# A minibinder against a cell division inhibitor

The target is a cell division inhibitor with the sequence: MVTVTTNTVIDAPISLCFDLARDIDLHTQTVWKHTKERAIAGTISGKINGGEMVTFEATHFFIKQRLTSRVIEFRSPYYFVDEMMKGTFKSMKHEHTFEERSGKTLMVDTLTFTAPFGVLGWVVERLILKNYMKRFLEHRNRQLKMVAESIE

The starting binder has the sequence: SKAMKLASQKEFLALYDAFEKQFKKTIKQHEQAKKDGDAALADKLSNEVDFAYWVLFAFVNEVAKVASEKKTKKLEKRFMKVLAIVKDFLAKN

Structure prediction before any mutation:
């Protein structure tokens, strides 16, 4: 099990940052564009709420992947958690925390995941995937920050 | 990255070899699960094939950032065989 944490300071109100982070339409625009990610089941557009599920389909080098997540905790505008119900990892949980700091928002993302294949997966989590997932989150968070700060 | 600096070149290649072996083994286990009619196991193993593919691809990309062109092309050649295997797997499943 590996945990990745990112901190993003956003010059925008906490409620806007919270709503953008759960916006399914924005999500597909803020991830790496080459994946052509789209929502195909569950809450496929708009803002996802507590107890709701979404299935994303993305393509990575000729491979279609599906990931189904459910929002298992939801406290607007401060906190929500989505958990992987089905996908390529053994387990994955993403915690989103929002705090107001000096007129800005501190968005904290905590991603916890477990690879399959026991000890071999455990080694790869630490050597490769931790860094890869951190870069993925940082990219998505930069895109979300840009969108949030462009809204006046 | 710190992860790349902690692994020796020899240990990195050994890890790639172990994962490539696991990828091929998982495909064979998936074939057997389908023959056995075990849909739940076949689905789980399909997800594990996808994971192993992503890891092998990530290895190639991380090597390409820091290694010589010669070393990178050698690993890419090995990975092209992995890609052919996964394409065949997807075509059948």
């Amino acid at each position: 099990m590996v945990t990745v944490t990112t901190n993003t300071v956003i010059d925008a109100p906490i409620s806007l940052c919270f709503d953008l982070a759960r916006d399914i339409d924005l999500h597909t625009q803020t991830v790496w564009k080459h994946t052509k990610e789209r929502a195909i089941a569950g809450t496929i557009s708009g803002k996802i709420n507590g107890g709701e599920m979404v299935t994303f389909e993305a393509t990575h080098f000729f491979i279609k992947q599906r990931l189904t997540s459910r929002v298992i905790e939801f406290r607007s505008p401060y906190y929500f958690v989505d958990e992987m119900m089905k996908g390529t990892f053994k387990s994955m949980k993403h915690e989103h925390t929002f705090e107001e700091r000096s007129g800005k928002t501190l968005m904290v993302d905590t991603l916890t995941f477990t690879a399959p294949f026991g000890v071999l997966g455990w080694v790869v989590e630490r050597l490769i995937l931790k860094n890869y997932m951190k870069r993925f989150l940082e990219h998505r968070n930069r895109q979300l920050k840009m969108v949030a700060e462009s809204i006046e | 990255s710190k992860a790349m600096k902690l692994a020796s070149q020899k240990e990195f290649l050994a890890l790639y070899d172990a994962f490539e072996k696991q990828f091929k083994k998982t495909i064979k286990q998936h074939e057997q699960a389908k023959k056995d009619g075990d849909a739940a196991l076949a689905d789980k193993l399909s997800n594990e094939v996808d994971f192993a593919y992503w890891v092998l691809f990530a290895f190639v990309n991380e090597v390409a950032k820091v290694a010589s062109e010669k070393k990178t092309k050698k690993l890419e050649k090995r990975f092209m065989k992995v890609l052919a295997i996964v394409k065949d797997f997807l075509a059948k499943n």

Every structure and every effect on binding described here is a computational prediction, not a measurement.

## The binder's second helix and target F61

The first candidate changes F to G at position 57, in the binder's second helix. This is predicted to make it a far better binder than the starting design. Binder F57 rests against target F61, whereas glycine hardly reaches it. In exchange, binder F79 meets that ring, and binder W54 and E62 reach target I128, although binder A3 loses target L127. The bulky side chain plausibly keeps its neighbors from settling against the target. This candidate becomes the reference, the design on which further changes are made and against which they are judged.

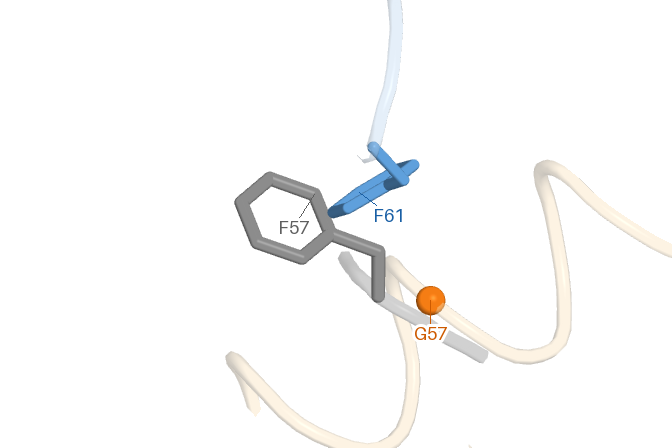
The change from F to G at position 57 beside target F61, with the old side chain in gray, the new residue in orange and the target in blue. Dashes in these pictures mark polar contacts in a single prediction; the description keeps to bonds found in a majority of the models.

The next candidate combines G to F at position 57, F to I at position 79 and V to L at position 86. It is expected to be a much worse binder. The restored F57 lies against target F61 and F62, I79 makes no lasting contact where F79 meets target F61, and L86 keeps the contact with target I63. Binder W54 also loses target I128, and binder L83 loses target F62. The first comparison makes F57 a likely contributor, but its share cannot be separated from those of the other changes. The reference keeps G57.

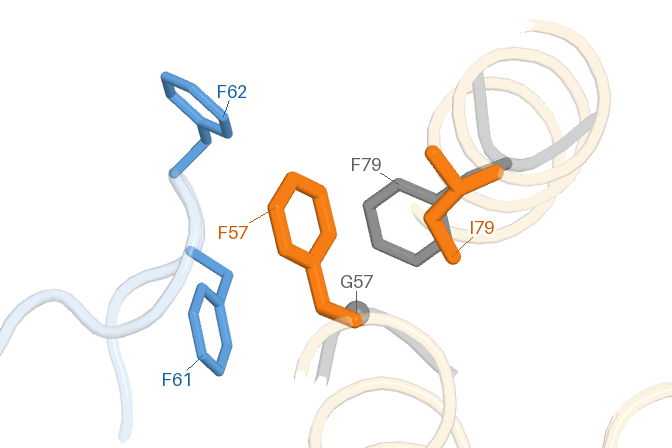
The changes from G to F at position 57 and F to I at position 79, with target F61 and F62.

Another candidate changes Y to I at position 53, W to D at position 54 and A to R at position 58. Together these hurt predicted binding severely. Binder Y53 hydrogen-bonds to the backbone of target F61 and leans on F61 and I63, which I53 only grazes. Binder W54 spans target H60, F61, I128, L129 and Y132, whereas D54 offers just a hydrogen bond to H60. R58 extends from target I128 to F61 and Y132. Removing aromatic rings and bringing charges to a largely nonpolar surface probably outweighs that added reach, though no change is tested alone. None is kept.

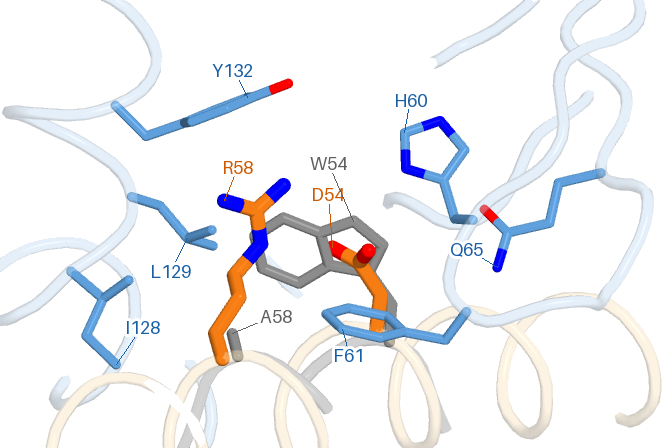
The changes from W to D at position 54 and A to R at position 58, with target H60, F61, I128, L129 and Y132.

## Around the target's F117 loop

This candidate changes F to D at position 19, A to L at position 52 and N to D at position 61. The prediction classes it as strongly affinity-reducing, and the binder shifts on the target. F19, in the binder's first helix, covers target F117, L120 and V124, while D19 lies by target W122 and the like-charged E125. Binder position 52 moves from target F117 to V119. Binder N61 only brushes target F61, whereas D61 meets Y132 and forms a salt bridge with R135. Disruption of the nonpolar fit around F117 may explain the loss, but no single change can be blamed. The reference stands.

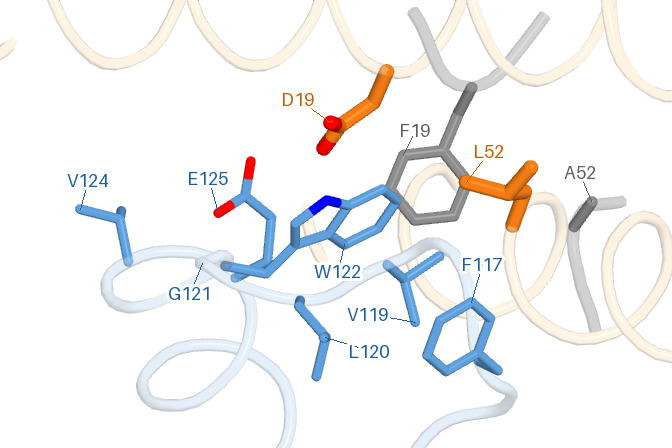
The changes from F to D at position 19 and A to L at position 52, with target F117, V119, L120, W122, V124 and E125.

Changing F to I at position 51 gives a large loss of predicted affinity. Binder F51 sits among target T88, F89, A115, P116, F117 and L129, and isoleucine retains only T88, F89 and P116. The salt bridge from binder D43 to target K86 also disappears, as do the contacts of binder N47 with target G87 and binder E48 with target P116. Hydrophobicity alone seems insufficient here: the site appears to need the reach and flat face of a ring. F51 stays.

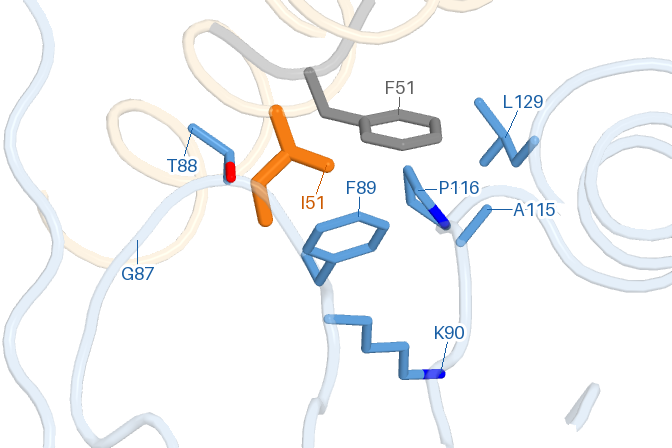
The change from F to I at position 51, with target T88, F89, A115, P116 and L129.

## Polar side chains facing target P116, G87 and Q65

Changing E to L at position 48 is predicted to leave binding on par with the reference. Both side chains lie against target P116 and F117. The methylene groups of glutamate may already supply the nonpolar contact available here, leaving leucine little to add. The reference keeps E48.

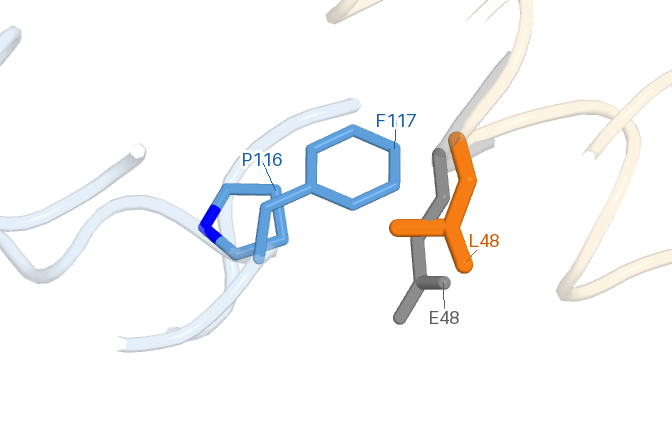
The change from E to L at position 48, with target P116 and F117.

The candidate with N to Q at position 47 is probably neutral, according to the prediction. Binder N47 touches target G87, and the longer glutamine touches K86 as well. An added contact need not improve a design, perhaps because a longer side chain gives up more freedom to make it. N47 is retained.

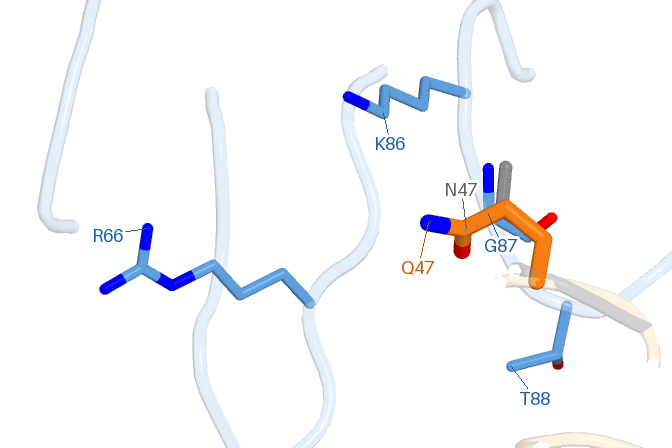
The change from N to Q at position 47, with target R66, K86, G87 and T88.

Changing D to N at position 50 neither helps nor hurts computed binding appreciably. With either residue, a backbone hydrogen bond links this position to target Q65. The side chains are similar in shape, so the result suggests that the negative charge matters little. The reference keeps D50.

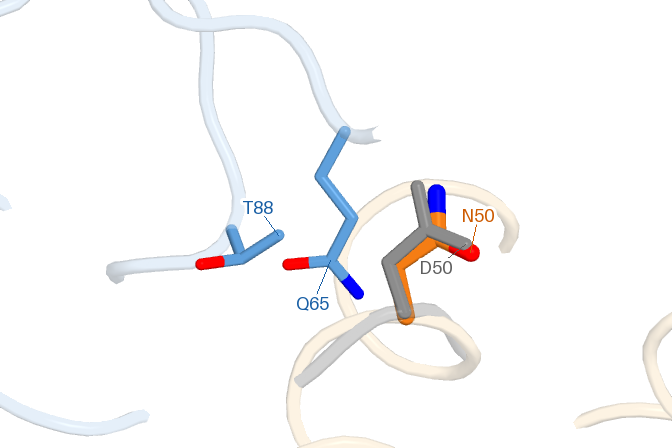
The change from D to N at position 50, with target Q65 and T88.

## The nonpolar surface from target F61 to F117

The candidate with W to Y at position 54 is classed by the prediction as sharply affinity-reducing. Tyrosine keeps target H60, F61 and Y132 and adds a hydrogen bond to Y132, but it lacks the tryptophan's contacts with target I128 and L129. Binder A58 also loses I128. The larger indole probably bridges this surface in a way that a smaller ring and a hydrogen bond cannot replace, a reading consistent with the earlier candidate containing D54. W54 stays.

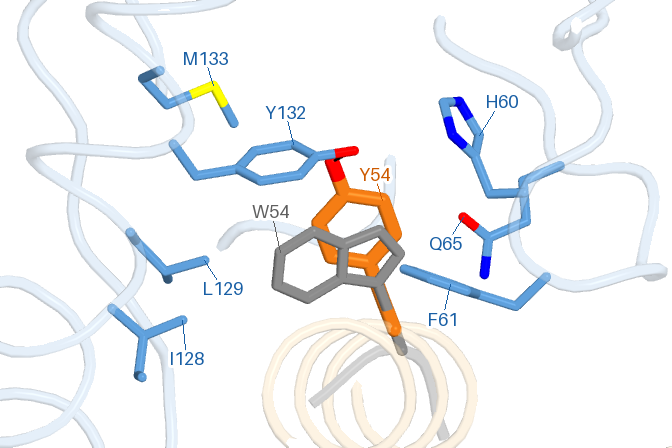
The change from W to Y at position 54, with target H60, F61, I128, L129 and Y132.

Changing N to E at position 61 lowers predicted affinity. Glutamate makes fuller contact with target F61 than asparagine does, and contacts appear elsewhere, including binder W54 with target F89. Binder W54 and A58, however, both lose target I128. This mixed exchange does not clearly explain the outcome. The reference keeps N61.

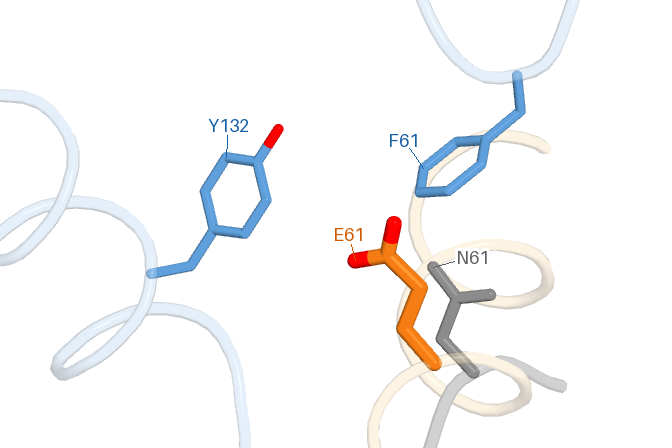
The change from N to E at position 61, with target F61 and Y132.

Changing F to K at position 59 is expected to make the binder inferior to the reference. Binder F59 lies against target V124 and I128, while lysine keeps only I128, and binder A58 and E62 both lose that residue. A likely cost is placing a charged group beside aliphatic side chains that cannot compensate for its loss of water. The change is dropped.

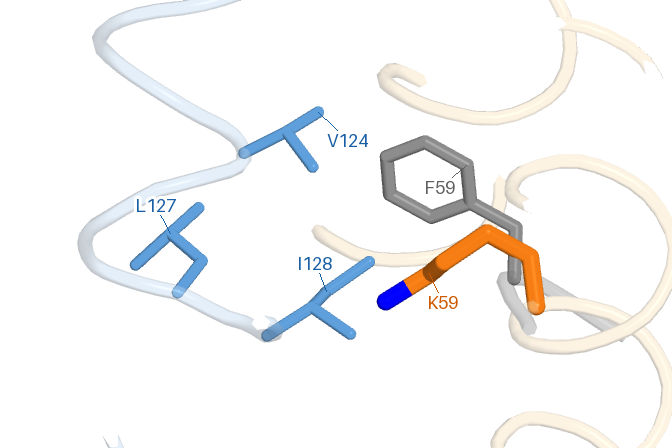
The change from F to K at position 59, with target V124, L127 and I128.

With A to I at position 52, the prediction is a worse binder. Both residues touch target F117, but with isoleucine present, binder F19 no longer does. The branched side chain may crowd the space around the target ring. The earlier candidate containing L52 fits that interpretation, although it carries other changes too. A52 is retained.

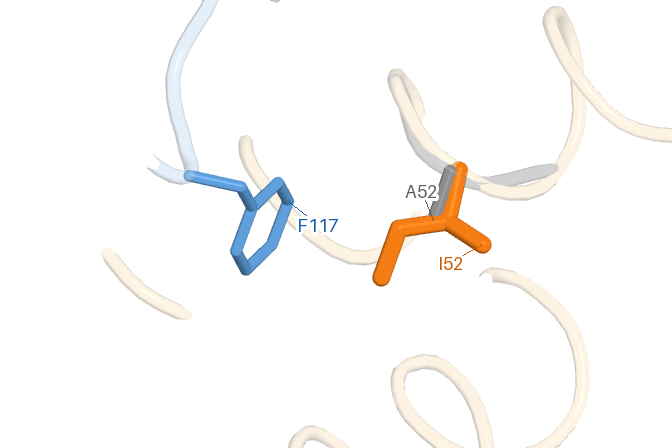
The change from A to I at position 52, with target F117.

Changing A to L at position 58 helps predicted binding. Alanine touches only target I128, whereas leucine also reaches F61 and Y132. Binder W54 trades target I128 for F89, binder N61 settles against target F61, and binder Q22 gains target L120. Leucine appears to fill a nonpolar space that alanine leaves open. Arginine reaches the same target residues in an earlier candidate, but it brings a charge and comes with the loss of binder Y53 and W54, so that result does not rule out a larger residue here. The L58 candidate becomes the reference.

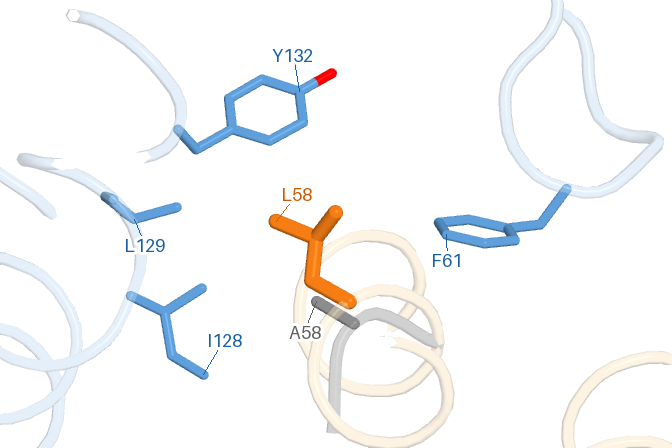
The change from A to L at position 58, with target F61, I128, L129 and Y132.

## The flanks at target L120 and K86

The next candidate changes S to R at position 8, F to V at position 19 and F to I at position 59, for a gain in predicted affinity. Neither residue at position 8 holds a persistent contact with the target. V19 keeps target L120 but gives up F117 and V124, and I59 keeps target I128 but gives up V124. Binder L15 leaves target V123 and gains L127 and I128, while binder F12 loses target L127 and binder A18 loses target L120.

The smaller side chains may let the first helix seat differently, though the contacts do not establish this and no change can be credited alone. Since I59 and K59 both lose target V124, the comparison hints that lysine's drawback is its charge. All three changes enter the reference.

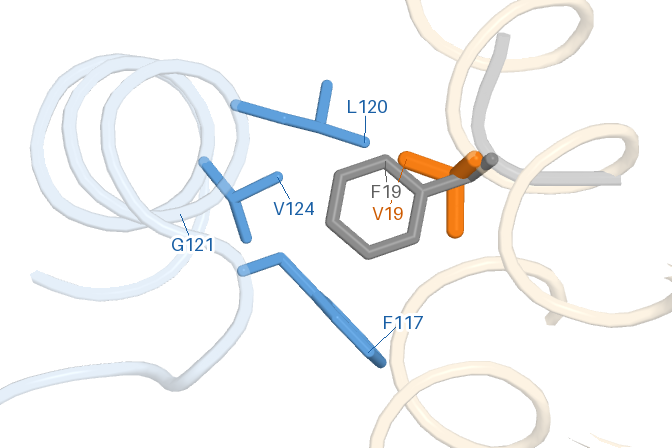
The change from F to V at position 19, with target F117, L120, G121 and V124.

Changing D to W at position 43 leaves the binder about level with the reference in modelled binding. Aspartate forms a salt bridge with target K86, while tryptophan rests against the same lysine. Either one interaction substitutes for the other or neither contributes much. The reference keeps D43.

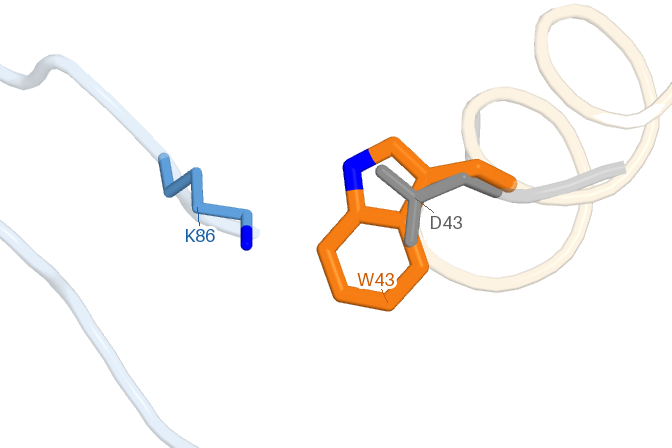
The change from D to W at position 43, with target K86.

## What the target asks of a binder

The best design overall carries R8, V19, G57, L58 and I59 and is predicted to bind far better than the starting design, with a confidently modelled interface.

Its sequence is: SKAMKLARQKEFLALYDAVEKQFKKTIKQHEQAKKDGDAALADKLSNEVDFAYWVLGLIVNEVAKVASEKKTKKLEKRFMKVLAIVKDFLAKN

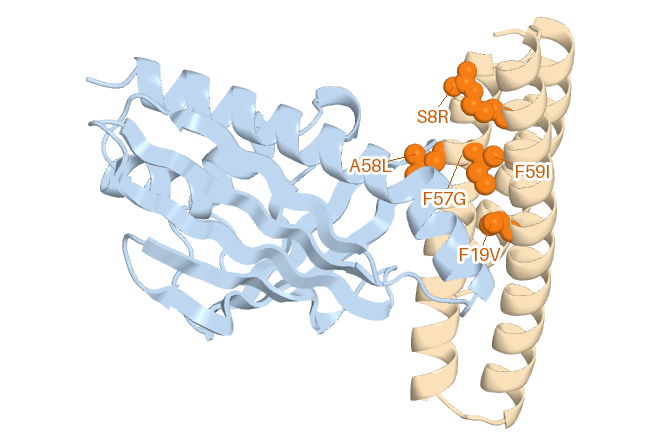
The whole final complex, with the target in pale blue, the binder in pale orange and the side chains that differ from the start as orange spheres.

The predictions favor a nonpolar interface centered on the binder's second helix. Large aromatic side chains carry it: F51 between the target's F89 and F117 loops, and W54 across target H60, F61, L129 and Y132. Even conservative replacements at these positions bring large predicted losses. Binder Y53 and the third helix, including F79, cover target F61 to I63, though their individual contributions are not isolated.

Around these anchors, the preferred size depends on the position. The predictions favor glycine over phenylalanine at binder position 57, alanine over isoleucine at 52, and leucine over alanine at 58. Smaller hydrophobic residues suit positions 19 and 59, at least together and alongside R8. Positions 43, 47, 48 and 50 tolerate the changes tried without benefiting from them.

The predictions argue against shrinking the aromatic anchors, adding bulk at binder positions 52 or 57, and introducing lysine at 59 or glutamate at 61. Charges at 19, 54 and 58 are also suspect, although they appear only in combination with other changes.